The target is the acyl-coenzyme A thioesterase THEM4 from Synergistales. The site covered by the binder, an antibody Fv, spans several strands, a short helix and neighboring loops, mixing hydrophobic and charged side chains.

Target sequence: MSLVKLQGTPSCLVCGNENNNPRSLGLNIFWDNESRCTSISFIPDESWCGYEGIVHGGLLAAIIDDAMAWSIKASDDDIYVTGKLTISFRRAVRSGEKYVAQGFLERKEGRRAYTSAVIKDEEGNTCVEGEAVFIRAK

Starting Fv: VH: QVQLVQSGAEVKKPGASVKVSCKAFGYTFTLYAIHWVRQAPGQGLEWVGWISGDSGTTNYAQKFQGRVTMTRDTSISTAYMELSRLRSDDTAVYYCARNKRGRAALDIWGQGTMVTVSS VL: DIQMTQSPSSVSASVGDRVTIACRASESVSFDVNWYQQRPGKAPQLLIYAMVILDSGVPSRFSGSGSGTDFTLTINSLQPEDFATYYCQQWFKTPLTFGGGTKLEIK

This is the structural model for those sequences.
Amino acid sequence: MSLVKLQGTPSCLVCGNENNNPRSLGLNIFWDNESRCTSISFIPDESWCGYEGIVHGGLLAAIIDDAMAWSIKASDDDIYVTGKLTISFRRAVRSGEKYVAQGFLERKEGRRAYTSAVIKDEEGNTCVEGEAVFIRAK
Amino acid sequence: QVQLVQSGAEVKKPGASVKVSCKAFGYTFTLYAIHWVRQAPGQGLEWVGWISGDSGTTNYAQKFQGRVTMTRDTSISTAYMELSRLRSDDTAVYYCARNKRGRAALDIWGQGTMVTVSS
Amino acid sequence: DIQMTQSPSSVSASVGDRVTIACRASESVSFDVNWYQQRPGKAPQLLIYAMVILDSGVPSRFSGSGSGTDFTLTINSLQPEDFATYYCQQWFKTPLTFGGGTKLEIK
């Protein structure tokens, strides 16, 4: 029952690397075989914030979008793109604190993949919830 | 060159306080948290807490709550840790360490400050 | 608090050997495990974070692996400069906790 590190997309704003995208957050995405979800652990720094100490909501959206996209790729090699993303912000996400984002593939219907995501703090409280519909390209 | 440079060794009596400084070089101080970790002689590492470089927000291990105060001065890129009501089991090397940007890791460490508490 | 238990507490090995060091968490810490090297009289240095990722400048002979509660640091082809104490550390949640250390002695 191992956690598996996913390779990431080299130029991605979320999971890229310095050589291919120096502006990437460089986050590492793991697949959890037991929970059947993606996981991203992160500690925001001050450069992620909109208001002092509070992470920009758009950046959180990018993080969960990536977590959800990779939850599809864990079982499906086809390329999917985000069709619709819906996000609810429940608790502020703060710089210096530890968080985990998780992405889940809920179901597929034809060319559509339905996904969900959460960001939790270290006490397990839900800070962000999201859902998305991804569309298979070709 | 990225580095953290700490103040010199201190010898204190039980009941006193000590304040250790940690000056940052070669990076933007306010973008990072500074953690404090101690190591008693011949022992392992023990986390004390962290302070945000920008906001000064702190998080202390429960064991030190009420005895530790962390501060920083952004104008000189320096973090401080003050430990009060010292006792002999506070004798340790105290390290400051930088939180790796965006990750759960400590990537740059100061050289350490020996604090000796003896009567 | 999450306890991190390292084994062995010390190991002797020769240059060129493959050495493994184990670390066990008292509860799942996902992949949130780091490894630090501390040479005698020096501050710790980050080797590996997020269980498997080498910090910049760390030689490729170092590697990490794990399974949520059981973690391993491997040194492939041991070099003289690897004489040090190695610590695992969890950052799944605060308080951050370290293993007791494994002292690696070169024969």

Every structure and binding outcome described here is computed rather than measured. Antibody residues are labeled heavy or light and numbered sequentially along each chain; unlabeled residues belong to the target. Each variant is compared with its parent, the best design up to that point.

## Heavy L31→I

Heavy L31, in CDR-H1, only grazes D45 and S47. Swapping it for isoleucine is predicted to be neutral, and the parent stays. The new side chain rests against D45, but a hydrocarbon probably gains little beside an acidic residue.

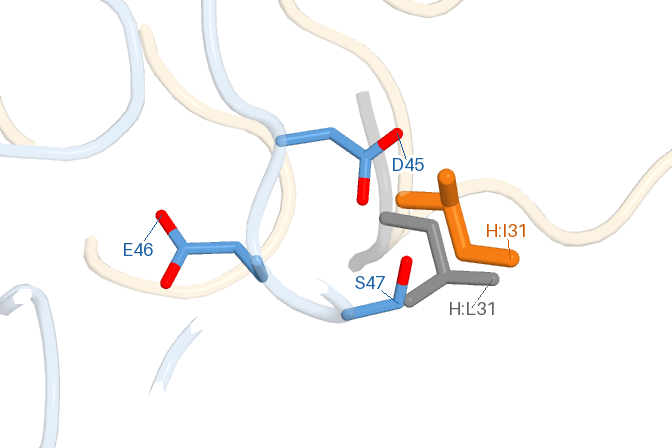
Heavy L31→I near D45, E46 and S47, with the old side chain gray, the new one orange and target residues blue. Here and below, any dashes link polar atoms that lie close in one sampled model; the discussion ignores those that don't recur across predictions.

## Heavy R103→Y

In CDR-H3, heavy R103 lies against G26 and hydrogen-bonds to the backbone of L25 and G26. With tyrosine here, predicted binding is far weaker, so arginine remains. The variant cannot be placed reliably on the target; perhaps a rigid ring fits poorly where a flexible chain could adjust.

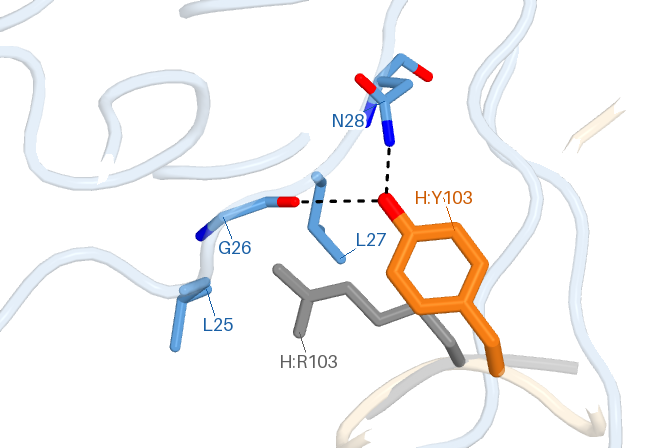
Heavy R103→Y beside target residues L25 to N28.

## Light F31→R

This mutation puts arginine in place of light F31, a CDR-L1 ring that contacts L3, F30, S39, I40 and S41. The variant scores far below the parent and is dropped. Its binding geometry is uncertain, but trading aromatic packing for a partly buried charge is a plausible cost.

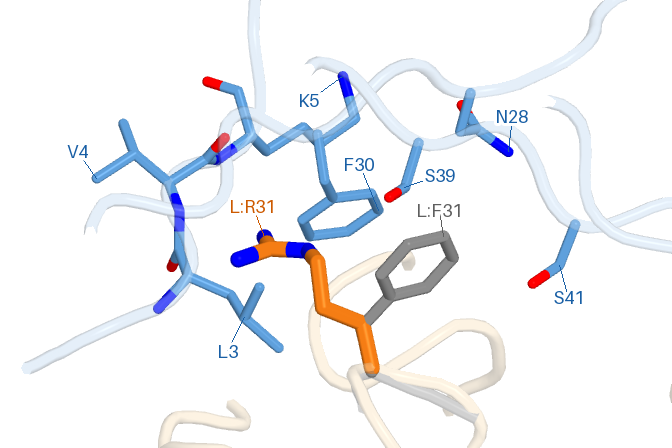
Light F31→R, overlaid on the parent's pose, near L3, F30, S39 and S41.

## Light F31→Y

The same ring, lying across L3, F30 and S39 to S41, now gains a hydroxyl. Predicted binding is stronger, and this variant becomes the parent. Tyrosine still packs against F30, S39 and S41, while adding hydrogen bonds to the backbone of both serines and the S41 side chain. It likely satisfies the strand's polar groups while preserving the aromatic fit.

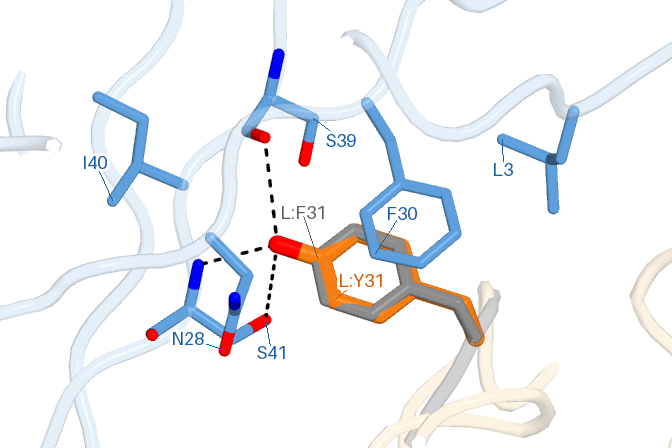
Light F31→Y with F30, S39, I40 and S41.

## Heavy S52→L/T57→R

Two CDR-H2 positions change: heavy S52, which hydrogen-bonds to E46, and heavy T57, which has no consistent target contact. The pair outperforms the parent in silico by a wide margin and is carried forward.

Leucine packs against E46, S95 and G96. Arginine reaches the S95 backbone with a hydrogen bond and forms a salt bridge with E97, despite approaching the positive R94. Fuller engagement of this loop may explain the gain, though neither mutation can be credited separately.

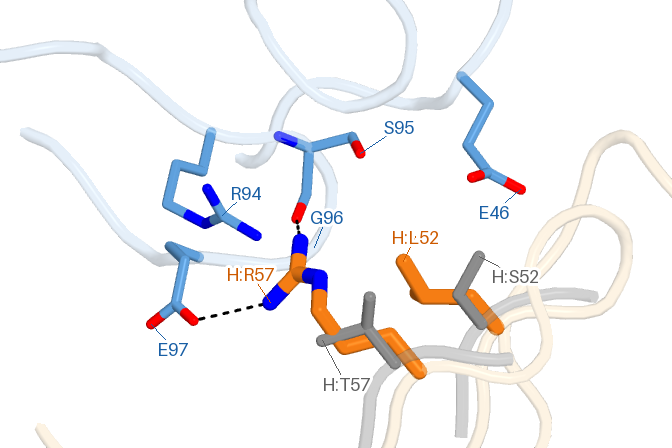
Heavy S52→L/T57→R beside E46 and the loop from R94 to E97.

## Heavy S55→H

Nearby, heavy S55 hydrogen-bonds to E46 through both backbone and side chain. Histidine scores about level with serine and is not adopted. It leans on target E52 instead, while heavy W50 picks up E97 and heavy L52 loses G96, apparently an even trade.

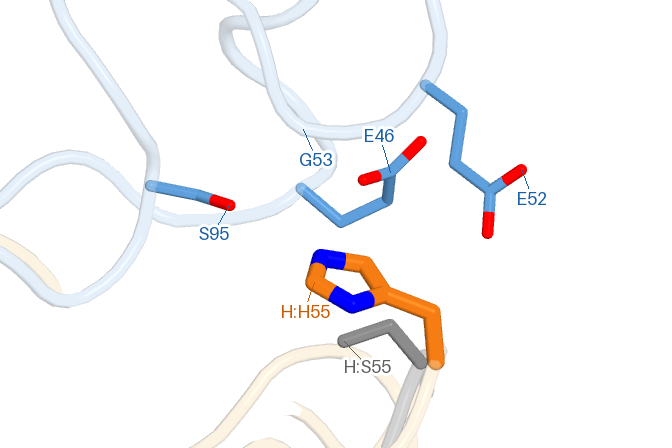
Heavy S55→H with target E46, E52, G53 and S95.

## Light M51→T

Light M51, in CDR-L2, brushes L3 and F30. Threonine is predicted to be deleterious, so methionine stays. The shorter side chain makes no lasting target contact, although heavy W50 gains one with E97. Methionine's reach toward this hydrophobic patch may matter more than its faint contacts suggest.

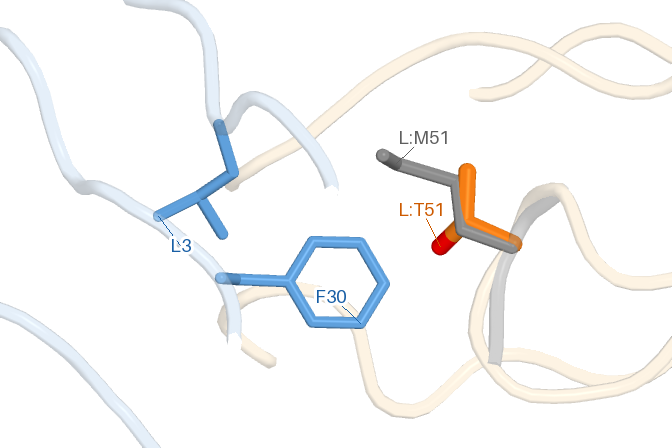
Light M51→T next to L3 and F30.

## Heavy R103→Q

Glutamine replaces heavy R103, which in the current parent touches G26 and hydrogen-bonds to its backbone. The variant scores above the parent and takes its place.

Glutamine only skims N28 and I43, so its own contacts do not explain the gain. Elsewhere, light M51 gains packing with F30, and light W91 with S41 and F42, while light Y31, A50 and I53 give up some contacts. A smaller, uncharged polar residue may let the Fv settle differently.

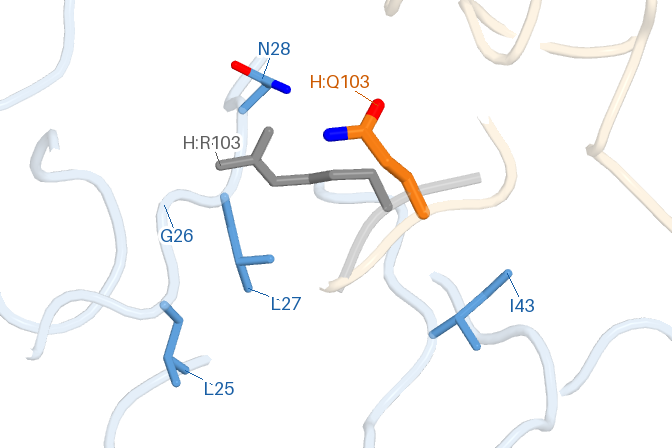
Heavy R103→Q near G26, N28 and I43.

## Light Y31→H/D32→L

Light Y31 now hydrogen-bonds to the backbone of N28 and S41 and packs against F30, S39 and S41. Light D32 hydrogen-bonds to S41 and forms a salt bridge with K98. Changing them to histidine and leucine weakens predicted binding, and the parent is kept.

Histidine touches F30 and hydrogen-bonds to S41, while leucine contacts S41 and K98 without pairing the charge. Light W91 also loses its backbone bond to K98. Lost polar interactions from either mutation could be responsible.

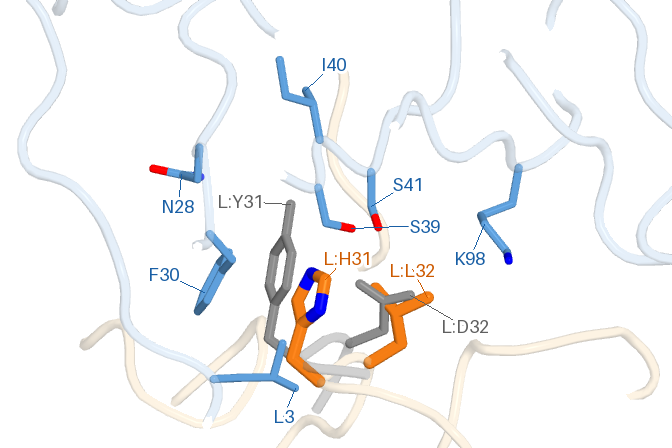
Light Y31→H/D32→L with F30, S39, S41 and K98.

## Light Y31→H/W91→D

Histidine again replaces the tyrosine over F30, S39 and S41, this time with aspartate replacing light W91, a CDR-L3 residue packed against S41, F42, I43 and K98. The combination underperforms heavily in silico and is set aside.

Aspartate keeps the backbone hydrogen bond to K98 and adds a salt bridge, but the tryptophan's packing disappears, as does light F92's bond to K98. Histidine contacts F30 and S39 without hydrogen bonds. The new charge pair seems unable to offset these combined losses.

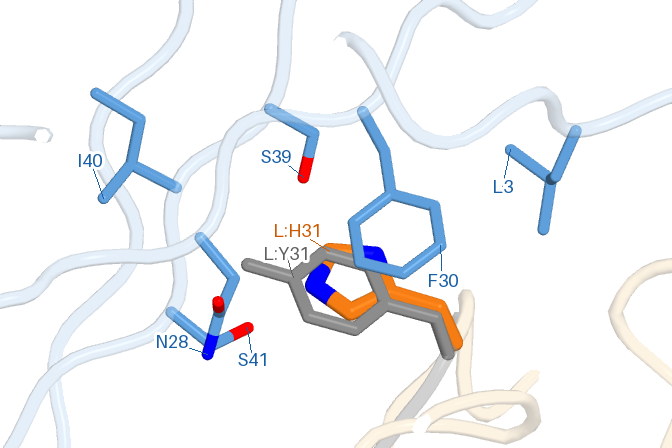
Light Y31→H near N28, F30, S39 and S41.

## Heavy Q103→I/light Y31→F

Isoleucine replaces heavy Q103, loosely adjacent to N28 and I43, while light Y31, bonded to the N28 and S41 backbone, returns to phenylalanine. Predicted binding is much weaker, and neither mutation is kept.

Isoleucine hardly reaches S41. Phenylalanine packs against F30 and S39 to S41 but loses the hydrogen bonds. That fits the earlier preference for tyrosine, although isoleucine may share the cost.

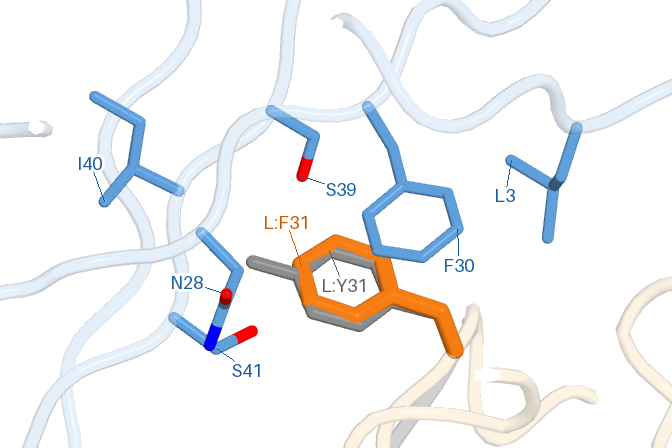
Light Y31→F beside N28, F30, S39 and S41.

## Heavy A104→V/light D32→I

Heavy A104 makes glancing contact with I43, and light D32 engages S41 and K98. With valine and isoleucine in their places, the variant scores below the parent, which stands.

Valine packs against I43 and K98, and isoleucine against S41. As in the leucine variant at light 32, the salt bridge is gone. This suggests that aspartate matters, though it is never changed alone.

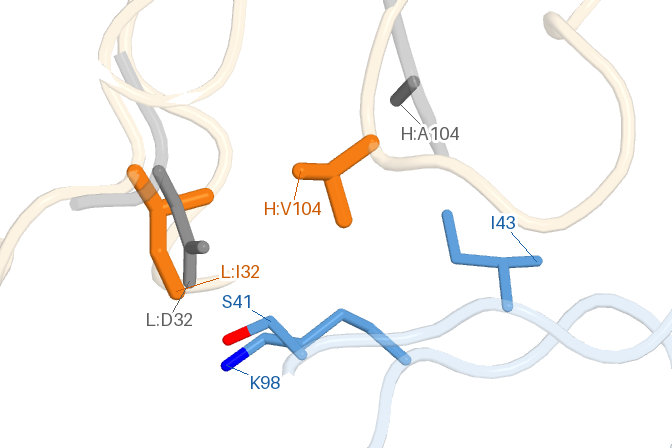
Heavy A104→V/light D32→I with S41, I43 and K98.

## Light A50→L

Light A50 sits at the edge of contact with N28 and F30. Enlarging it to leucine leaves predicted binding essentially unchanged, so alanine is retained. Leucine packs against both residues, but light M51 loses F30 and light Y31 rearranges its hydrogen bonds, possibly canceling any benefit.

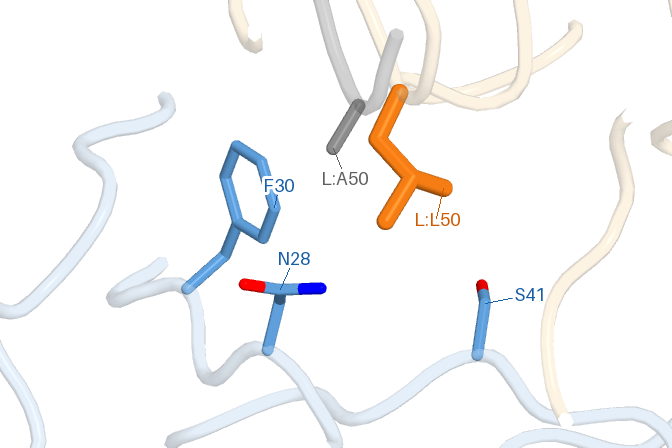
Light A50→L near N28, F30 and S41.

## Light Y31→I/W91→D

Isoleucine and aspartate replace the rings of light Y31, over F30, S39 and S41, and light W91, against S41 to I43 and K98. Together they are predicted to be strongly deleterious, and the parent holds.

Isoleucine touches only L3 and F30. Aspartate again pairs with K98, while light F92 loses its bond there. Removing so much aromatic surface is the likely cause.

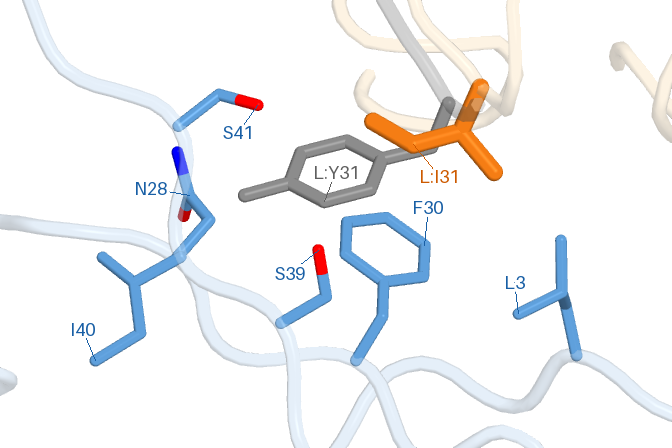
Light Y31→I with L3, F30, S39 and S41.

## What the predictions favor

The best design combines heavy S52→L/T57→R/R103→Q with light F31→Y. It scores far above the starting Fv, and its interface is modeled with confidence.

Final Fv: VH: QVQLVQSGAEVKKPGASVKVSCKAFGYTFTLYAIHWVRQAPGQGLEWVGWILGDSGRTNYAQKFQGRVTMTRDTSISTAYMELSRLRSDDTAVYYCARNKRGQAALDIWGQGTMVTVSS VL: DIQMTQSPSSVSASVGDRVTIACRASESVSYDVNWYQQRPGKAPQLLIYAMVILDSGVPSRFSGSGSGTDFTLTINSLQPEDFATYYCQQWFKTPLTFGGGTKLEIK

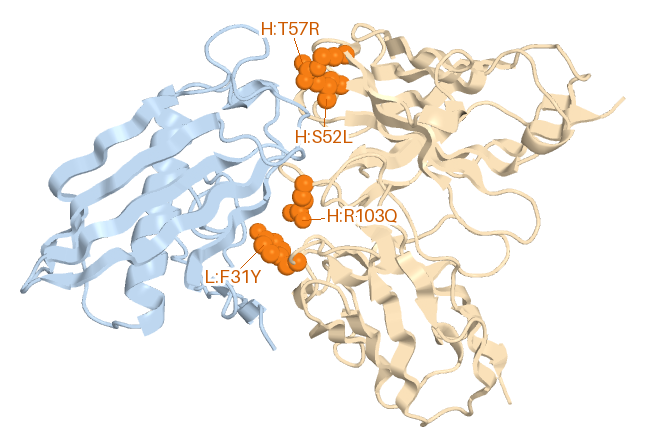
The final complex, with the target pale blue, the binder pale orange and side chains that differ from the start as orange spheres.

Along the target's strands, the predictions favor aromatic packing backed by hydrogen bonds, most clearly tyrosine at light 31. Paired mutations also support tryptophan at light 91, spanning S41 to I43, and aspartate at light 32, facing K98. At light 51, methionine's reach toward F30 is preferred over threonine.

On the heavy chain, they favor leucine at 52 together with arginine at 57, against S95 and G96, and glutamine at 103. Heavy R101's salt bridge to D45, heavy G102's backbone bond to I43 and light T94's bonds to E122 also hold the modeled interface, though no variant tests them.

The changes to avoid, by these predictions, are arginine at light 31, tyrosine at heavy 103, and combinations that remove the rings at light 31 and 91 or make light 32 hydrophobic.